The target is a spore coat protein from Desulfuribacillus, or possibly one domain of it: MNKVSWLKDVLENKVYRQTFFNNVMVKMTNPEARQFFAQMRDDEMRQIIILQQKIDTYTKAKNPVNISPFR

The starting binder is a 123-residue nanobody (VHH): QVQLQESGGGLVQAGDSLRLSCAASGRIFSDNVAGWFRQAPGKEREFVAASFSRTGYADSVKGRFTISRNNAKNTVYLQMNSLKPEDTAVYYCVALIADYSLFRELGEKYEYWGQGTQVTVSS

A model of the two together, with the target as the first chain:
């Protein structure tokens, strides 16, 4: 598995988490519970944005074989 | 198959402390939400605490209760200090599957609850 493929797998997991936290949050009636799950959702959304930008950079910077998978 | 089992409940006096434990039959807490809810007689189940990358508490327990976990033992805890009669309830452990791979492995079931442990605080 190359680095771009692995990053896309990580992204899929984070998209699931963001959606999951939002779905749990809307079911909660307690305000502190809603805030907890909203914070978890927002944390994931922030990481998704960063990760998507990283994937885009690797994709745009390809010559097809050399996305530097290592930092 | 995930099973959760609470322990550590009992009858105590106001001002006392208790520590609840929740043991899972699989490695479920490491990348997932661990939480505690409680239900007093005649009331709806209410949020107590949750842990993932952050922790959250109901206002009624903030400063008195602490959620923690030992991922190597696959166990989550609720330390309850300065207990009040209003804390009397059945306490439920919950695991919410926030990891997509595990979610799929478990047949797309994301919510697992224990059987509950009774905590009674007399005045």
């Amino acid at each position: 598995m190359n680095k771009v493929s692995w990053l896309k797998d990580v992204l899929e997991n984070k998209v699931y988490r963001q959606t999951f936290f939002n779905n749990v949050m809307v079911k909660m009636t307690n305000p502190e519970a809603r805030q907890f799950f909203a914070q978890m959702r927002d944390d994931e959304m922030r990481q998704i944005i960063i990760l998507q930008q990283k994937i885009d950079t690797y994709t745009k910077a390809k010559n097809p074989v050399n996305i530097s998978p290592f930092r | 198959q995930v099973q959760l089992q609470e322990s550590g409940g009992g009858l105590v006096q106001a001002g006392d402390s208790l520590r609840l434990s929740c043991a899972a039959s699989g490695r479920i807490f490491s990348d997932n939400v661990a939480g505690w809810f409680r239900q007093a007689p005649g009331k709806e189940r209410e949020f107590v605490a949750a842990s993932f990358s952050r922790t959250g508490y109901a206002d009624s327990v903030k400063g008195r209760f602490t959620i923690s976990r030992n991922n190597a033992k696959n166990t989550v805890y609720l330390q309850m200090n300065s207990l009040k009669p209003e804390d009397t309830a059945v306490y439920y452990c919950v695991a919410l599957i926030a990891d997509y791979s595990l979610f799929r492995e478990l047949g797309e079931k994301y919510e697992y609850w224990g059987q509950g442990t009774q905590v009674t605080v007399s005045s």

The site is largely helical. Target F20, F21, F36, F37 and M40 form a hydrophobic patch, met by binder V33 in CDR1, A50 and F52 in CDR2, and L96 and A98 in CDR3. CDR3 also follows target E12, N13, Y16 and R17, while the framework reaches target M28, N30, E32 and A33. Numbering is sequential along each chain and follows no antibody scheme. All structures are modeled, and every effect on binding is a prediction, not a measurement. Each variant is built on and compared with the template, the best design up to that point.

## Variant 1

A50V with D99Y is computed to be unfavorable. Binder V50 adds target F37 to its contact with F36, but Y99 gives up the aspartate's hydrogen bond to target N13 and only grazes the helix. Binder A98 also loses target F21. These losses may outweigh the added packing, though the two swaps are not separated.

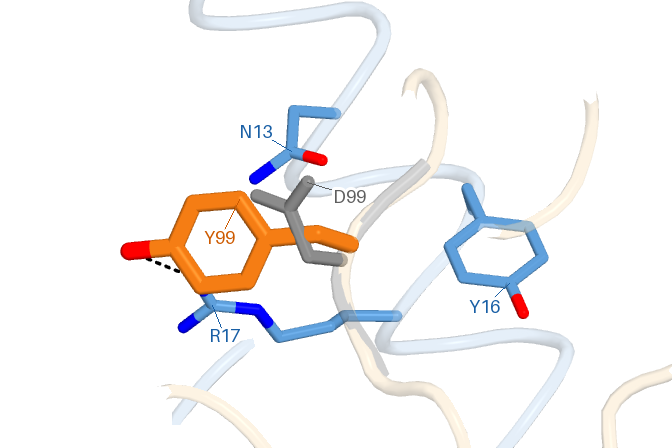
D99Y near target N13, Y16 and R17, with the old side chain in gray, the new one in orange and target residues in blue. Dashes in these pictures mark polar contacts in a single prediction; the description keeps to bonds found in a majority of the models.

## Variant 2

S53P with G56Y is expected to reduce affinity greatly. Binder S53 originally skims target M40 and D43, and G56 skims F36. The variant cannot be placed reliably on the target, so its contacts are unknown. Adding a proline and removing a glycine both restrict the backbone, which could distort CDR2.

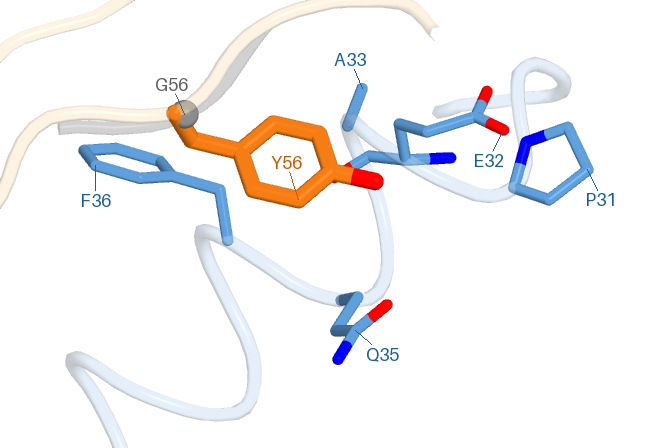
G56Y laid onto the template's pose, beside target E32, A33, Q35 and F36.

## Variant 3

F52Y leaves predicted affinity about the same. Binder Y52 keeps the packing against target F21 and M40 and forms a hydrogen bond to R17. Hydrogen bonds from binder A98 to target R17 and from binder D99 to target N13 disappear, perhaps canceling the gain. The template is unchanged.

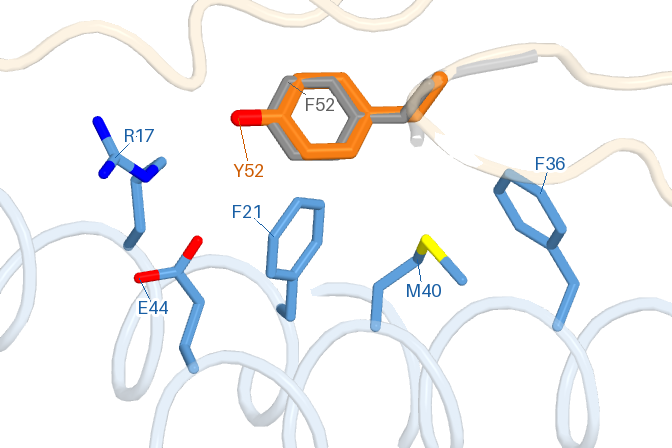
F52Y among target R17, F21 and M40.

## Variant 4

Y100L gives a better predicted binder and becomes the template. Like the tyrosine, binder L100 lies against target E12, N13 and Y16, with a backbone hydrogen bond to N13. What is new is a salt bridge between binder R104 and target E12, which the smaller side chain may leave room for.

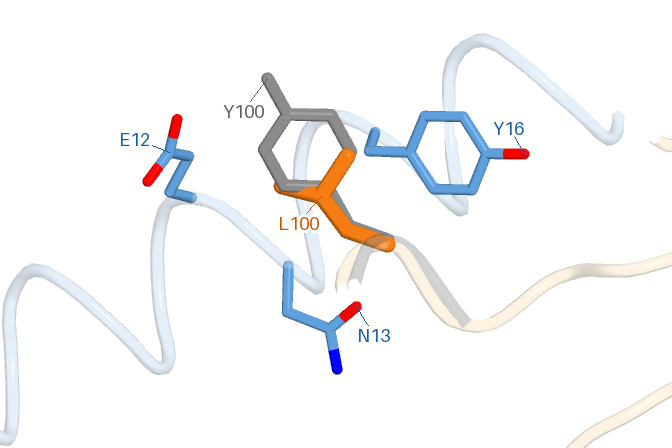
Y100L against target E12, N13 and Y16.

## Variant 5

Together, D99F and L100M are computed to be unfavorable. Binder F99 rests against target N13 but cannot hydrogen-bond through its side chain as aspartate does. Binder M100 keeps the backbone bond to N13 but stops packing against it, and binder R104 loses its salt bridge to target E12. Either swap could contribute.

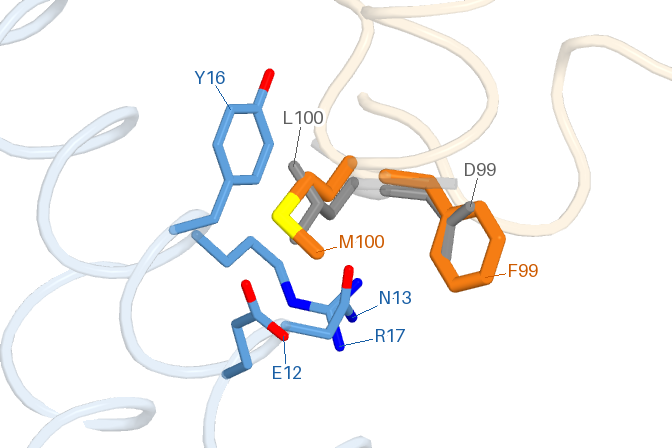
L100M and D99F beside target E12, N13, Y16 and R17.

## Variant 6

D99F alone is expected to reduce affinity. The hydrogen bond to target N13 again gives way to simple packing, this time with no other contact lost. The asparagine's amide therefore seems better served by a hydrogen-bonding partner than by a nonpolar ring.

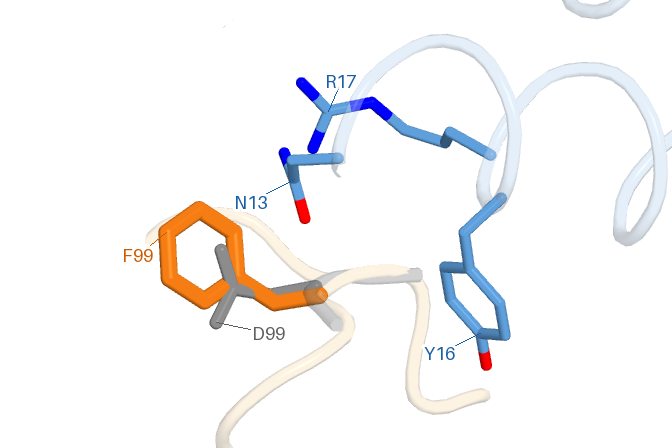
D99F near target N13, Y16 and R17.

## Variant 7

Y57D with F103I yields a much poorer predicted binder. Binder position 57 loses its faint contact with target E32, while I103 still meets target Y16. Elsewhere, binder R54 loses both its packing against target Q39 and M40 and its salt bridge to D43. A disturbance of CDR2 by the nearby Y57D is plausible but unproven.

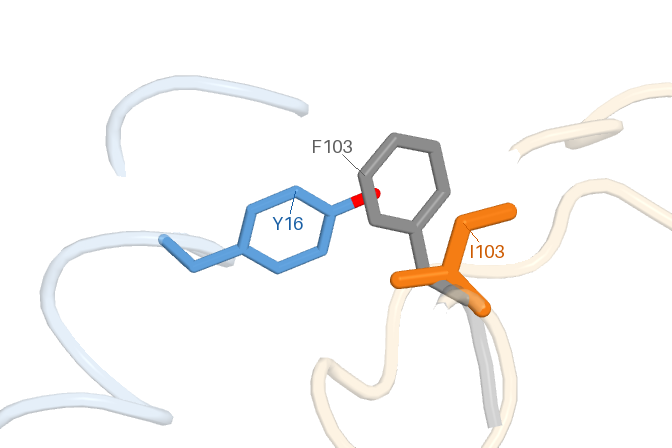
F103I next to target Y16.

## Variant 8

F52V is computed to be roughly neutral and is not kept. The shorter binder side chain retains target M40 but no longer reaches R17 or F21, and binder V33, F47 and A98 each shed some packing. A new backbone hydrogen bond from binder D31 to target R17, and contact between binder L96 and target V24, may compensate.

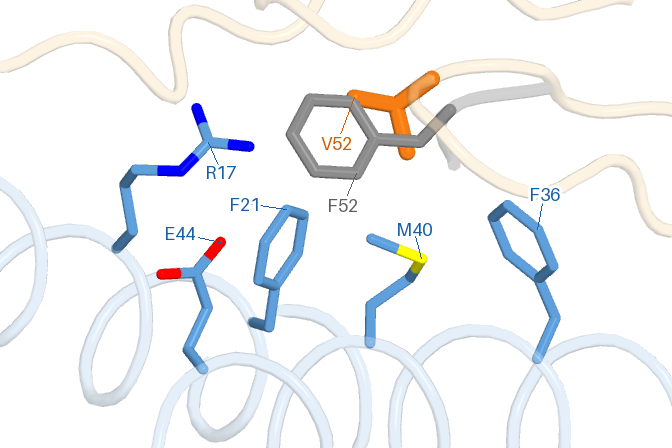
F52V with target R17, F21 and M40.

## Variant 9

Combining V33M and A58Y is computed to be strongly unfavorable. Binder M33 adds target F36 to F21 and F37, and Y58 settles against target N30. Meanwhile binder F47 loses target N30 and E32, and binder A98 loses its packing with target R17. The larger side chains may displace their neighbors, a cost that a new salt bridge from binder E111 to target K27 does not repay.

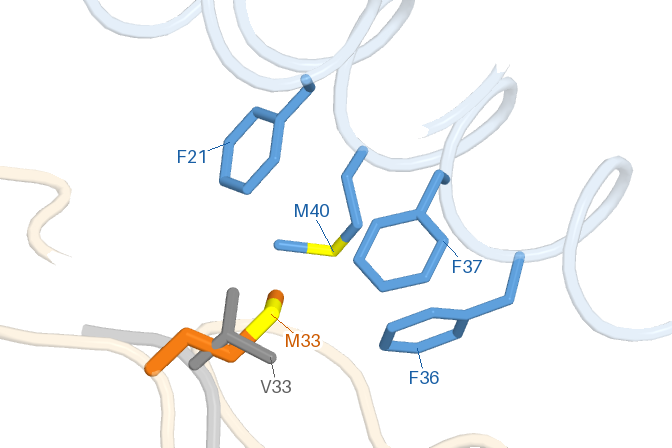
V33M facing target F21, F36, F37 and M40.

## Variant 10

L96I with I97L makes a poorer predicted binder. Binder I96 still contacts target F20 and F37, but L97 lacks the backbone hydrogen bond to target Y16. Binder D99 and L100 also lose their bonds to target N13, despite gains elsewhere at target F36 and E32. Merely moving side-chain branch points appears enough to shift CDR3.

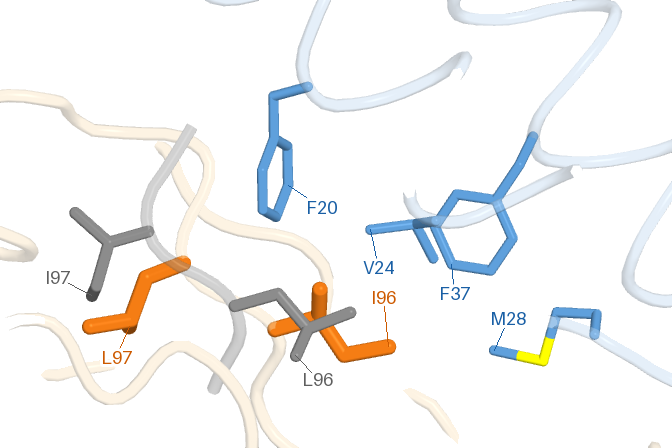
L96I and I97L near target F20, V24, M28 and F37.

## Variant 11

Pairing L96F with L100Y is expected to reduce affinity. Binder F96 reaches target V24 as well as F20 and F37, and Y100 makes the same contacts as leucine. The salt bridge from binder R104 to target E12 disappears. This mirrors variant 4 and suggests a cost from the tyrosine, leaving the effect of F96 unresolved.

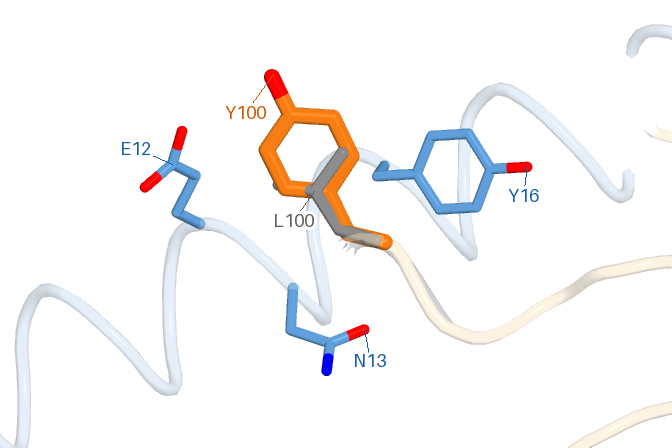
L100Y against target E12, N13 and Y16.

## Variant 12

With V33I and A50S, the design is a much poorer predicted binder. Binder I33 keeps target F21 but trades F37 for F20, and binder A98 loses target F21. Binder S50 still touches target F36, now bringing a hydroxyl to a nonpolar ring. Crowding, added polarity or both could be responsible.

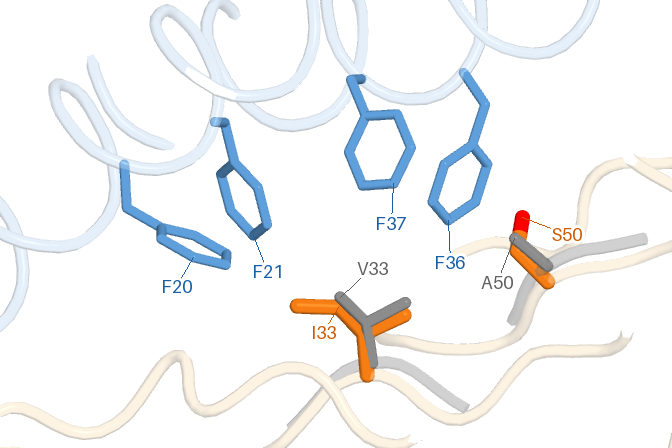
V33I and A50S among target F20, F21, F36 and F37.

## Variant 13

A98I is expected to reduce affinity sharply. Binder I98 still packs against target R17, F20 and F21, but its backbone hydrogen bond to R17 is gone, and binder V33 loses target F37. Alanine probably fits a tight space where a branched side chain holds the loop away from the helix.

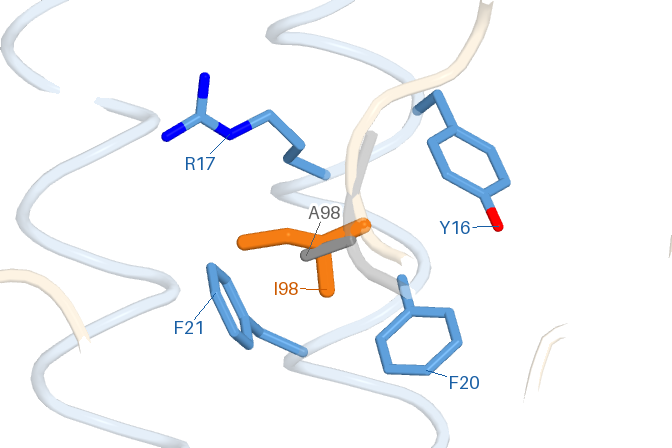
A98I beside target Y16, R17, F20 and F21.

## Variant 14

F52Y, now on the template carrying L100, is again computed to be about neutral. Binder Y52 hydrogen-bonds to target R17 and preserves the packing with R17, F21 and M40. Nothing is lost elsewhere, so the new bond seems worth little, perhaps because it replaces bonds to water. The template keeps F52.

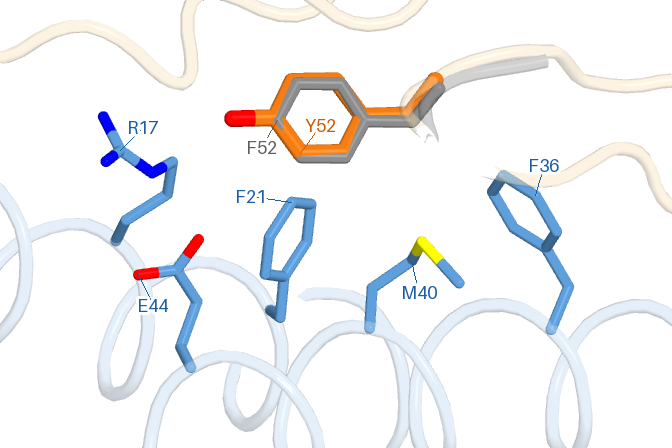
F52Y near target R17, F21, F36 and M40.

## Variant 15

S51A with F103I has little effect on expected affinity, and neither swap is retained. Binder position 51 stays at the fringe of target F36 and I103 maintains contact with target Y16, although binder A98 loses packing with target R17. The apparent tolerance of isoleucine points toward Y57D as the main liability in variant 7.

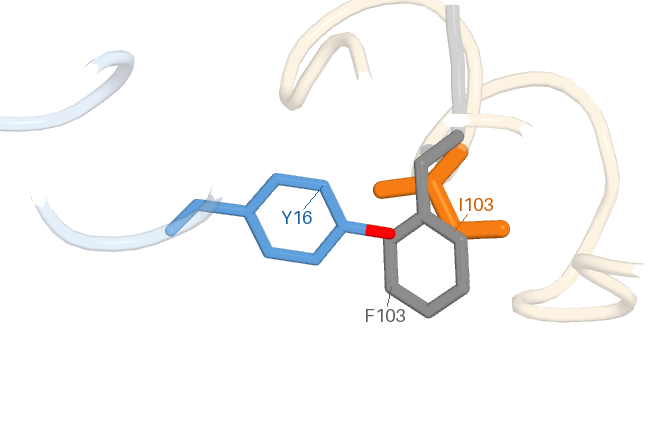
F103I alongside target Y16.

## Variant 16

S51Y and D59H give a comparable predicted binder, so the template stands. Despite its size, binder Y51 only brushes target F36. Binder H59 removes a negative charge close to target E32 but also gives up most of the contact there, and these effects may balance.

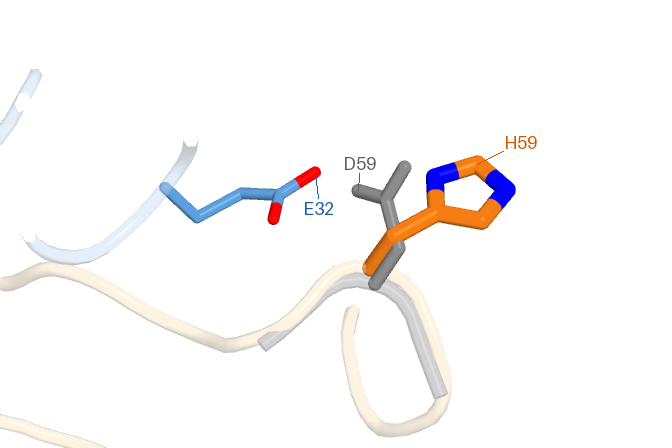
D59H opposite target E32.

## Variant 17

F52Y with S101Y is computed to be favorable, and both swaps enter the template. Binder Y52 again adds a hydrogen bond to target R17, whereas neither serine nor tyrosine at binder position 101 has a stable target contact. Comparison with variant 14 implicates S101Y, alone or together with Y52, but the contacts do not explain how.

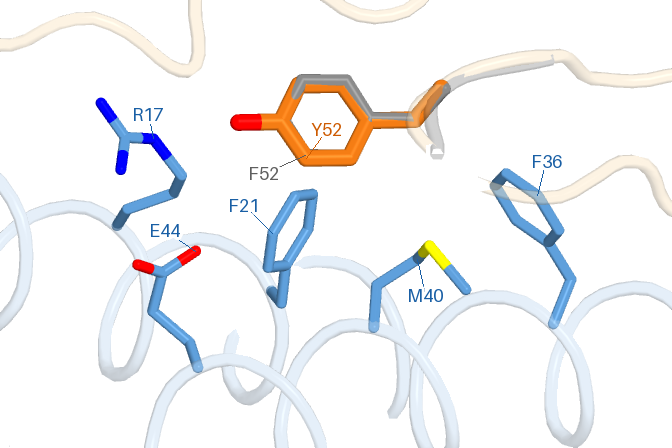
F52Y surrounded by target R17, F21, M40 and E44.

## Variant 18

A50S with D99N results in a poorer predicted binder. Binder S50 remains against target F36. In this template binder D99 both hydrogen-bonds to target N13 and forms a salt bridge with R17; the neutral N99 does neither, and binder D31 pairs with R17 instead. The carboxylate seems to matter, although S50 may share the cost.

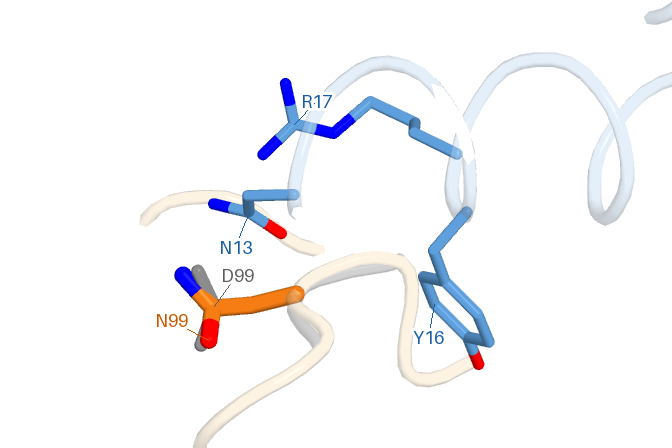
D99N beside target N13, Y16 and R17.

## Variant 19

Y101H with Y110T is expected to enhance affinity, and both swaps are carried forward. Binder H101 forms a hydrogen bond to target D9, extending the interface along the helix. Binder T110 keeps the contact with target F20 but drops the tyrosine's hydrogen bond to K27. The bond to D9 is a plausible source of the gain, though neither swap is tested alone.

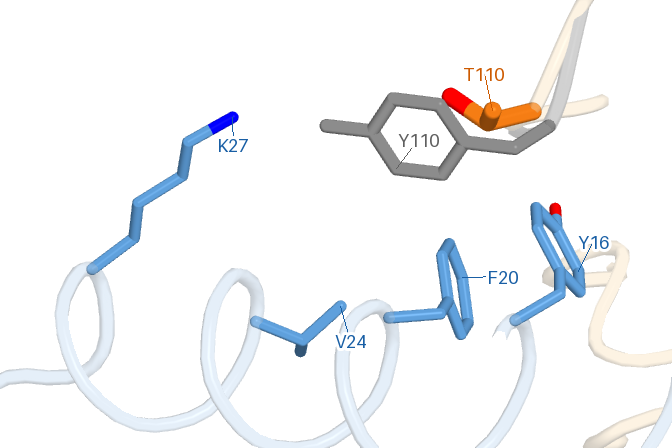
Y110T near target Y16, F20, V24 and K27.

## Final design

Variant 19 is the best design overall, differing from the start by F52Y, Y100L, S101H and Y110T. It is a much better predicted binder than the starting nanobody, and its interface is modeled with confidence.

Its sequence is: QVQLQESGGGLVQAGDSLRLSCAASGRIFSDNVAGWFRQAPGKEREFVAASYSRTGYADSVKGRFTISRNNAKNTVYLQMNSLKPEDTAVYYCVALIADLHLFRELGEKTEYWGQGTQVTVSS

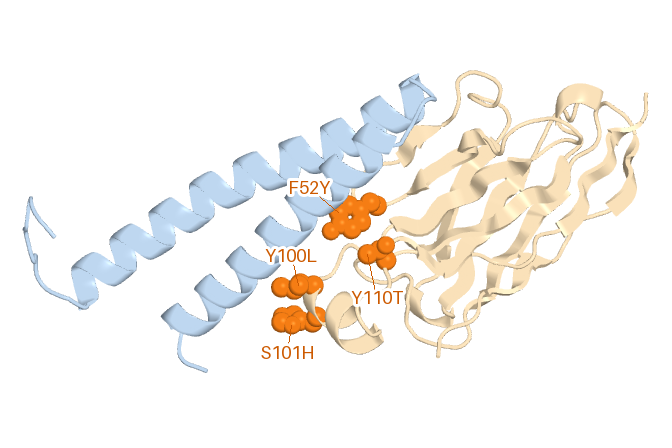
The whole final complex, with the target in pale blue, the binder in pale orange and the side chains that differ from the start as orange spheres.

## What the target asks of a binder

At the target's aromatic patch of F20, F21, F36 and F37, the predictions favor the closely fitting nonpolar side chains of binder V33, A50, L96 and A98. The case for staying small is clearest at A98, since the others change only in pairs. Binder position 52 is more permissive, accepting phenylalanine, tyrosine or valine, all of which reach target M40.

Along the target helix from D9 to R17, the predictions favor well-placed polar partners. Binder H101 pairs with target D9, R104 with E12 and D99 with N13, while the backbones of binder I97, A98 and L100 bond to target Y16, R17 and N13, respectively. Leucine is preferred to tyrosine at binder position 100, and either phenylalanine or isoleucine at 103 appears to suit target Y16.

At the edges, the favored designs keep binder R54 paired with target D43, binder F37 against target M28, and binder F47 against target N30, E32 and A33. The predictions argue against adding bulk at binder position 98 and probably 33, replacing D99, and making swaps likely to reshape CDR2 or shift CDR3. Extra hydrophobic contact is not computed to make up for displaced hydrogen bonds in those variants.